The target is the bacteriophage HNH endonuclease DNA.52A.

Target sequence: MVTRSPKFSMRRKTMAIFKRCNRCHELYEGERCQKCHTKISVAYQRRKLKENENLKRYHSRVWQRCRQEVINKYLGYDIWLMGVGIVRACKPAYIHHIVERDENPDLFLDVDNLIPVIHASHEEIHKWYDGGKRAEAIARIEKGKEEFTRRFHDS

Starting binder sequence: DDDDDQEMSETAYFLHQIQVLLARIKHIIIRRLRYLLKHGHHNTKIIIILIILLIIIKILQYIFFELLSEQQEKDDDERERERRRRRRQ

The two are predicted to dock like this:
Amino acid sequence: MVTRSPKFSMRRKTMAIFKRCNRCHELYEGERCQKCHTKISVAYQRRKLKENENLKRYHSRVWQRCRQEVINKYLGYDIWLMGVGIVRACKPAYIHHIVERDENPDLFLDVDNLIPVIHASHEEIHKWYDGGKRAEAIARIEKGKEEFTRRFHDS
Amino acid sequence: DDDDDQEMSETAYFLHQIQVLLARIKHIIIRRLRYLLKHGHHNTKIIIILIILLIIIKILQYIFFELLSEQQEKDDDERERERRRRRRQ
């Protein structure tokens, strides 16, 4: 997070000095032409907002494609519940990151790091992670992946 | 975390259900194709029909994925505007 310090107001107390702006050719005083500075600042901020919107749309589409790939891989079934032998369709699917983004951002879009779950399962997994049961949660997830493969790919 | 939004519009939910249905149909067709190839006694007509069906399903998956993505972008934009309204109150 970037914070800006409070603004200081510094004044020249001896005299006003007028300069001619190279762009609009009007006289101004101080460090910059206020007309041109305001215009340039608005244009710069507008360009930054448009660039940020384009980046958000791109990342959203990359994530949506990854999300759909994970849901398709598991045929829309909840893998956390599969780990205890329960077959439950997600309506809708939430995606759990086994290794969280803050821990390893390289796995954020890795399909092998992702499982679909229902909302209640997502909440339960977080409770296990926060309660010191992360290794047990991961073991159950791996059992769910194995059970899914046994049910839907080995027959 | 970077999980999906917890609420879906009715349209997004419907498109999501279609995507799941398409994935399941695709899975069944792939399993049938794999079975025919494994046993070595396959009817070429049946194999061609299954491949054509997979192509059709792939096209449908693309179409419905694009529709769902567009709907989710609209839903996200609407939620962002609503959050801004609430902060201004």
């Amino acid at each position: 997070m970037v914070t800006r310090s409070p603004k200081f107001s510094m004044r020249r107390k001896t005299m006003a000095i007028f300069k001619r702006c190279n762009r609009c050719h009007e006289l101004y005083e101080g460090e910059r032409c206020q007309k041109c500075h305001t215009k340039i600042s608005v244009a710069y901020q507008r360009r930054k907002l448009k660039e940020n919107e384009n980046l958000k749309r791109y990342h959203s589409r990359v994530w949506q494609r990854c999300r759909q790939e994970v849901i398709n891989k598991y045929l829309g079934y909840d893998i956390w519940l599969m780990g205890v032998g329960i077959v439950r369709a997600c309506k809708p699917a939430y995606i759990h990151h086994i290794v969280e983004r803050d821990e390893n951002p390289d796995l954020f879009l890795d399909v092998d790091n992702l499982i679909p779950v229902i909302h209640a399962s997502h909440e339960e997994i977080h409770k296990w992670y926060d309660g010191g049961k992360r290794a047990e949660a991961i073991a159950r997830i791996e059992k769910g992946k194995e059970e899914f493969t046994r049910r839907f790919h080995d027959s | 975390d970077d999980d999906d939004d917890q609420e879906m519009s009715e349209t997004a939910y419907f498109l999501h259900q279609i995507q799941v249905l398409l994935a399941r149909i695709k899975h069944i067709i792939i399993r049938r194709l794999r079975y025919l190839l494994k046993h070595g006694h396959h009817n070429t007509k049946i194999i061609i029909i299954l491949i054509i069906l997979l192509i059709i399903i792939k096209i449908l998956q693309y179409i419905f994925f694009e529709l769902l993505s567009e709907q989710q972008e609209k839903d996200d934009d609407e939620r962002e505007r609503e959050r801004r309204r609430r902060r201004r109150q």

Every structure and binding outcome here is a computed prediction, and none has been measured in an experiment.

The first mutant carries Y62E, in the binder's second helix, and it comes out ahead of the starting design in the prediction. The tyrosine has no lasting partner on the target, whereas the glutamate forms a salt bridge with target R65. Binder E66 now pairs with that arginine too, while binder D2 loses contact with target F108. Placing negative charge around the positive arginine probably explains the gain. This mutant becomes the working design.

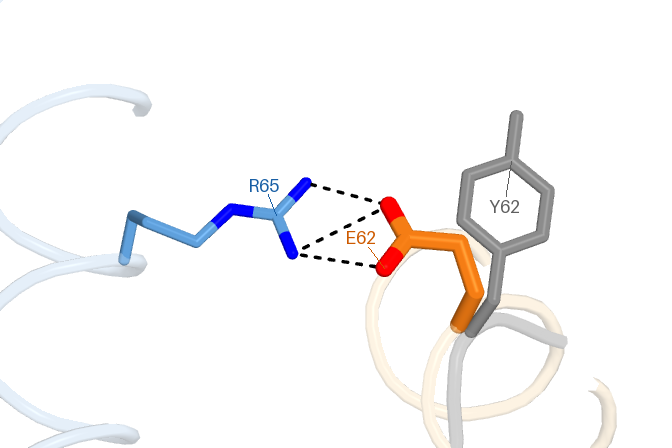
Y62E beside target R65, with the old side chain in gray, the new one in orange and the target in blue. Throughout, dashed lines are the polar contacts of just the one model drawn; the text counts only contacts that most of the models share.

Q17D, in the first helix, leaves predicted affinity about the same. The glutamine only grazes target C90 and K91, and the shorter aspartate makes no regular contact, so there seems to be little to lose. The working design keeps Q17.

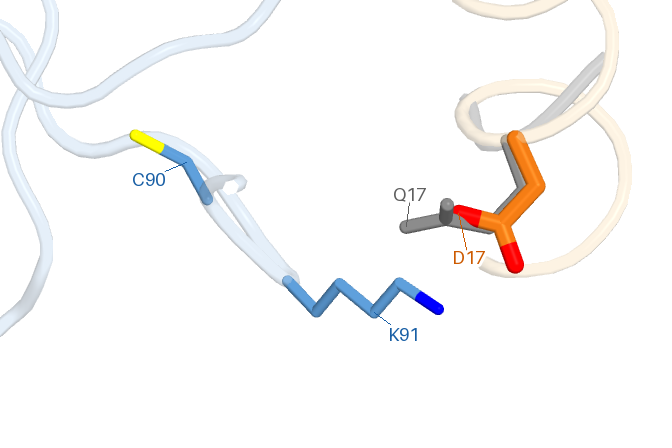
Q17D near target C90 and K91.

The next mutant combines M8F, in the N-terminal loop, with E66P, in the second helix, and it falls far behind in the prediction. F8 keeps the methionine's contact with target P92 and adds target R67. P66 gives up the glutamate's salt bridges to target R61 and R65, and merely brushes R61. The binder shifts, bringing its H16 against target I71 and losing the hydrogen bond from its D4 to the backbone of target I95. Proline is the likelier cause, since it removes a charge and tends to disrupt helices, but neither swap is tested alone. Both are dropped.

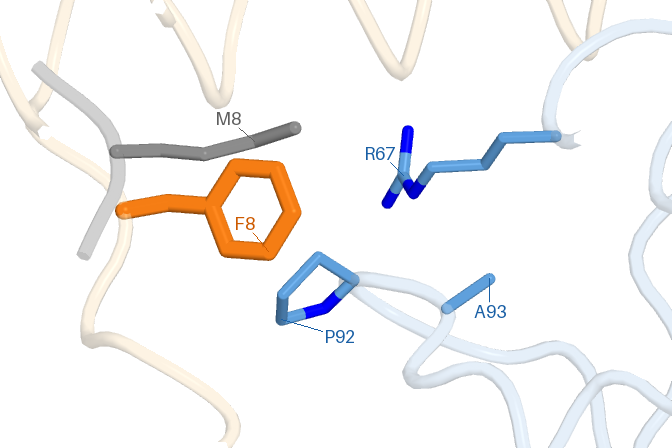
M8F with target R67, P92 and A93.

With D3N in the loop and Q19N in the first helix, predicted affinity is lower than for the working design. D3 rests against target W63, a contact that N3 does not keep. Q19 lies against target Q68, while asparagine, one carbon shorter, only skims Q68 and N72. The binder's D4 hydrogen bond disappears again, as do the contacts of its V20 with target G76 and its R24 with target L75. Either swap could be loosening the fit, and neither is kept.

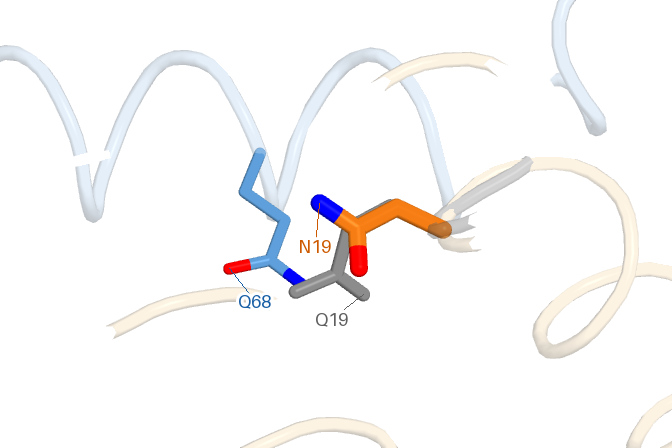
Q19N next to target Q68.

D77T, in the second helix, comes out about level in the prediction. The aspartate's faint contact with target R57 goes, and binder R31 gains a hydrogen bond to target S155. These changes may be minor or may cancel. The working design stays as it is.

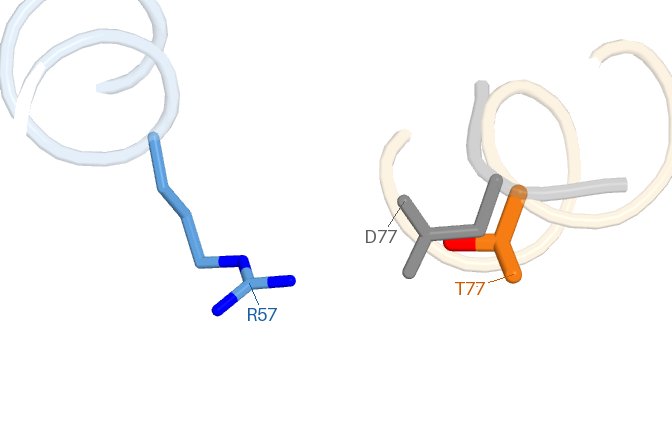
D77T near target R57.

Pairing D3N with F65L, in the second helix, gives a mutant that is far less likely to bind, by the model. The phenylalanine ring spans target Q64, R65 and Q68, but the smaller leucine here reaches only the last two. In the loop, N3 leaves target W63 and hydrogen-bonds to the backbone of target I95, while binder D4 loses its own bond there. Both sites may contribute to the drop, and the pair is discarded.

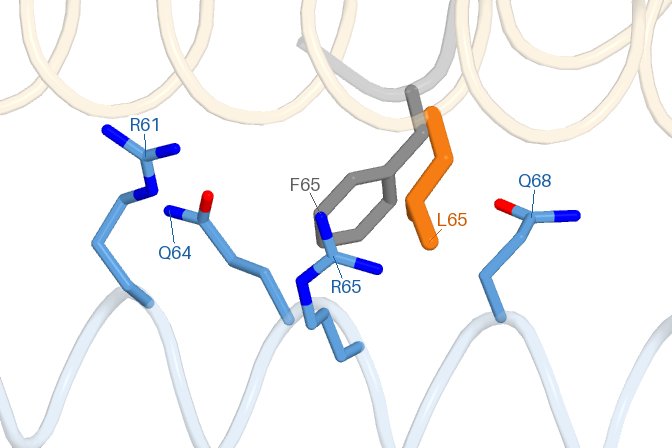
F65L in the mutant with D3N, among target R61, Q64, R65 and Q68.

When F65L comes with D3S instead, the mutant lands behind the working design in the prediction, though less steeply. This time leucine touches all of the ring's former partners, and S3 has no settled contact. The binder gains contacts from H16 to target A93 and from S69 to target Q64, plus a hydrogen bond from its Q61 backbone to target Q68. It loses the D4 hydrogen bond, R24's packing with target L75 and H27's with target H153. The two leucine mutants differ only at position 3, so that residue appears to matter, but the cost of leucine alone is unknown. Neither swap is carried forward.

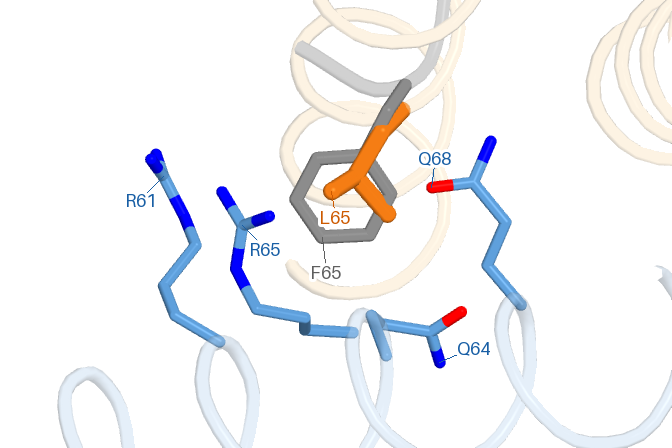
F65L in the mutant with D3S, among target R61, Q64, R65 and Q68.

Q19E and A23P, both in the first helix, make predicted affinity far lower. In the working design, Q19 meets target Q68 and A23 sits against target N72. The mutant cannot be placed reliably on the target, so its contacts cannot be read. A mid-helix proline lacks the amide hydrogen that the helix needs and plausibly distorts this binding face, although the new charge at position 19 may share the blame. Both swaps are set aside.

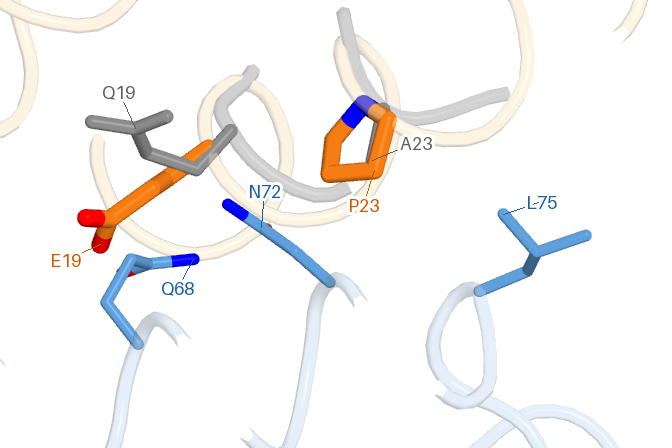
Q19E and A23P laid onto the working design's pose, with target Q68, N72 and L75.

A mutant with H16Y in the first helix and S69L in the second is more likely to bind, by the model. The histidine makes only glancing contact with target R67, I71, C90, P92 and A93. Tyrosine settles against I71, P92 and A93 and hydrogen-bonds to the target backbone at C90 and A93. Its larger ring and hydroxyl seem suited to a site that offers both nonpolar surface and exposed backbone. Meanwhile, L69 keeps the serine's contact with target R61 and extends to Q64, perhaps using the carbon stretches of those long side chains. The credit cannot be divided, and both swaps join Y62E in the working design.

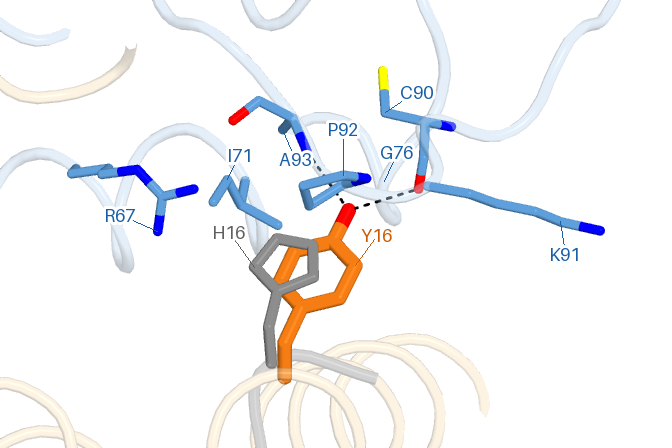
H16Y among target R67, I71, G76 and C90 through A93.

Against this new working design, the loop swaps D2E and Q6N make little difference to predicted affinity. D2 has no stable contact, and the longer E2 just reaches target W63. Position 6 stays free of the target with either amide. The pair is not adopted.

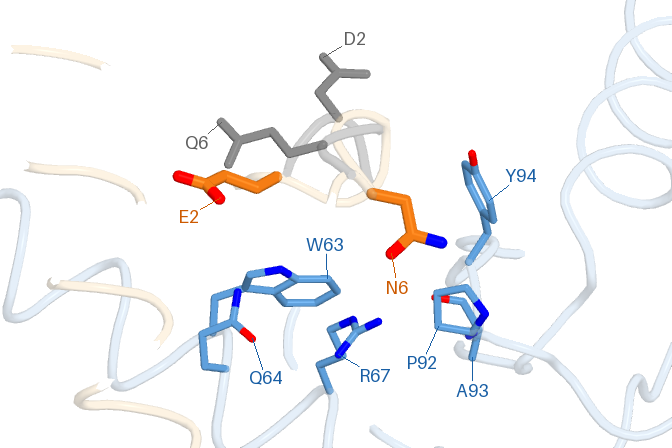
D2E and Q6N, with target residues including W63, R67, P92 and Y94.

Q6N by itself also comes out level in the prediction. Again neither side chain engages the target, and together with the previous mutant this suggests that each swap is roughly neutral. Q6 stays.

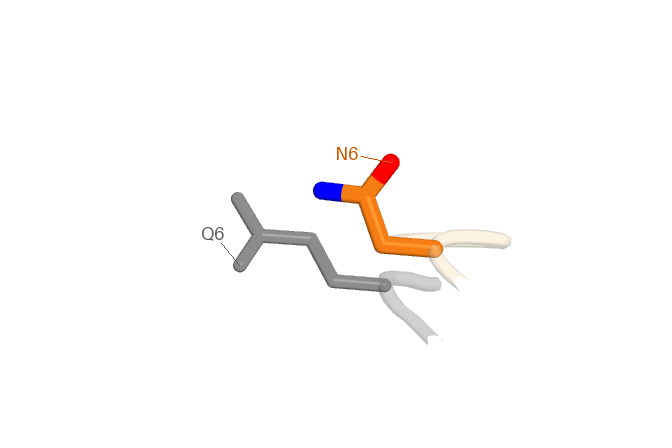
Q6N, with no target residue close enough to draw.

F65W enlarges the ring in the second helix, and predicted affinity is lower. Tryptophan covers target Q64, R65 and Q68 just as phenylalanine does, but neighbouring binder E66 loses its salt bridge to target R65. The bulkier ring may disturb that pairing, showing how a swap can keep its own contacts at a neighbour's expense. The working design retains F65.

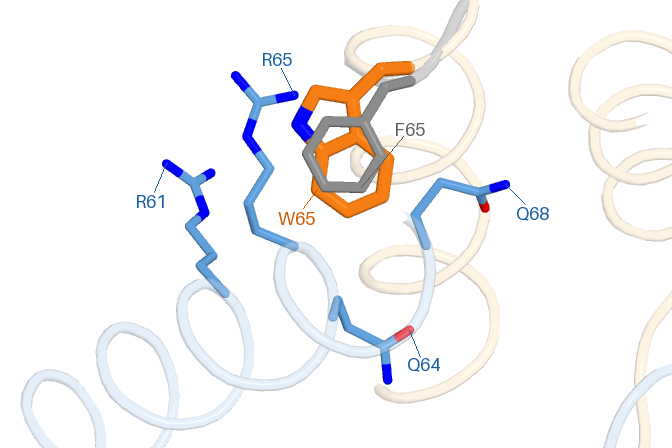
F65W among target R61, Q64, R65 and Q68.

With E73V, further along the second helix, the binder is about as likely to bind, by the model. The glutamate lies against target R57 and forms salt bridges with R57 and R61, and valine keeps none of this. The contacts do not explain the unchanged outcome, though salt bridges exposed to water often contribute little. The swap is not taken up.

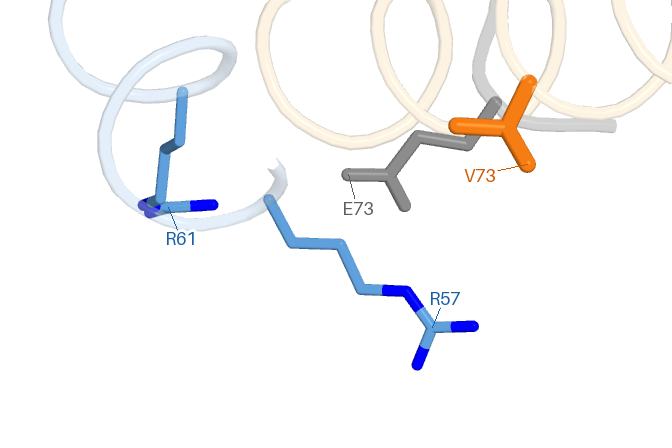
E73V near target R57 and R61.

At the binder's N-terminus, D1N leaves predicted affinity essentially unchanged. The aspartate lightly touches target I95, H97, F108 and H122, while the asparagine finds no consistent partner. The working design keeps D1.

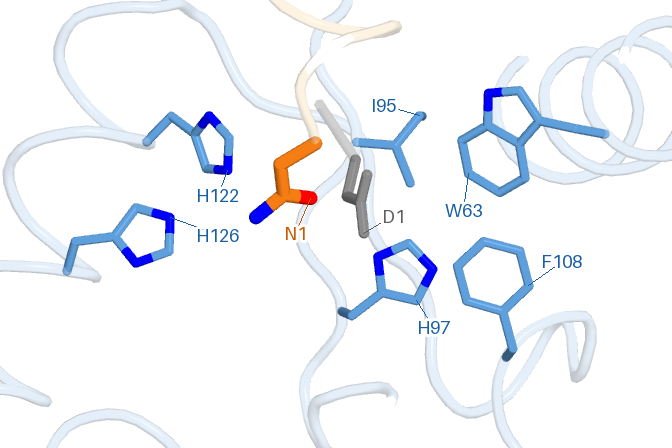
D1N with target W63, I95, H97, F108, H122 and H126.

D1I puts a hydrophobic side chain in the same place, and it too ties with the working design in the prediction. Isoleucine loses the aspartate's light contacts and forms no lasting ones. Since charged, polar and nonpolar residues fare alike, this position probably adds little. Again D1 stays.

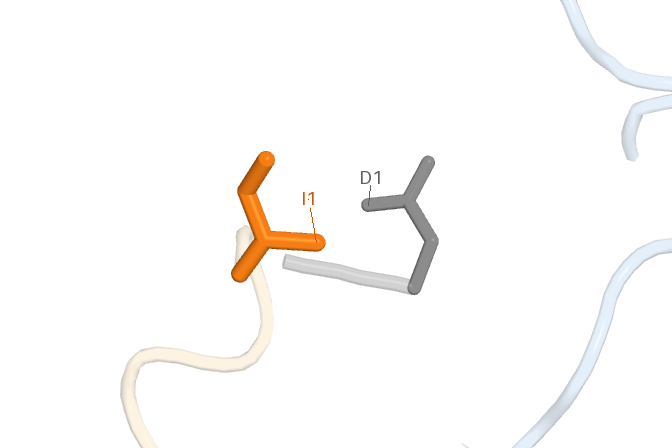
D1I, with the old binder laid onto the new pose and no target residue close enough to draw.

K45E and I48A, early in the second helix, come out neither ahead nor behind in the prediction. Neither position holds a target contact before or after, which probably explains why a reversed charge and a trimmed side chain are tolerated together. Neither swap is kept.

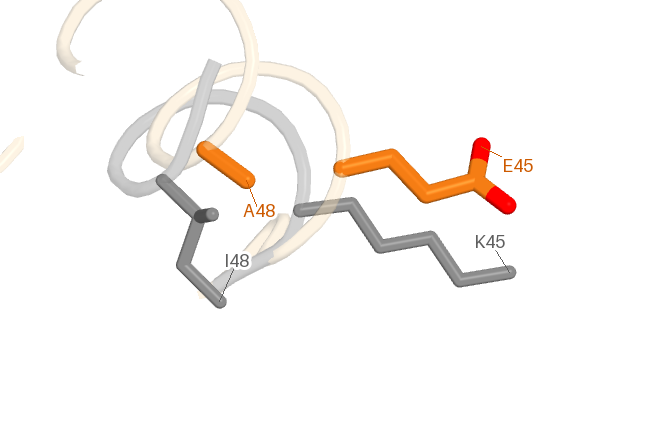
K45E and I48A, with no target residue near enough to show.

The best design overall therefore carries Y62E, H16Y and S69L. It comes out far ahead of the start in the prediction, and its interface is modelled with confidence.

Final binder sequence: DDDDDQEMSETAYFLYQIQVLLARIKHIIIRRLRYLLKHGHHNTKIIIILIILLIIIKILQEIFFELLLEQQEKDDDERERERRRRRRQ

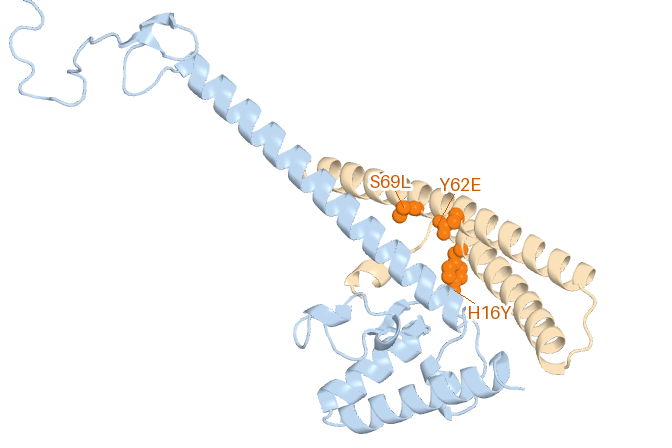
The whole final complex, with the target in pale blue, the binder in pale orange and the side chains that differ from the start as orange spheres.

For this target, the predictions favor a binder that engages through two helices and a loop. On the first helix, they favor tyrosine at position 16, tested only together with L69, to cover target I71, P92 and A93 and bond to the nearby backbone. Binder Y13, Q19, V20, A23, R24 and H27 complete that face, though their separate contributions are untested. On the second helix, they favor acidic residues at 62 and 66 facing target R65, phenylalanine at 65 across target Q64, R65 and Q68, and leucine at 69 against target R61 and Q64. In the loop, M8 meets target P92, and aspartates at 3 and 4 look worth keeping: several mutants that fall behind lose D4's hydrogen bond to target I95.

The predictions argue against tryptophan at 65 and, on the weaker evidence of paired swaps, against leucine there, replacing D3 or Q19, and putting proline in either helix. They are largely indifferent to the swaps tried at binder positions 1, 2, 6, 17, 45, 48, 73 and 77.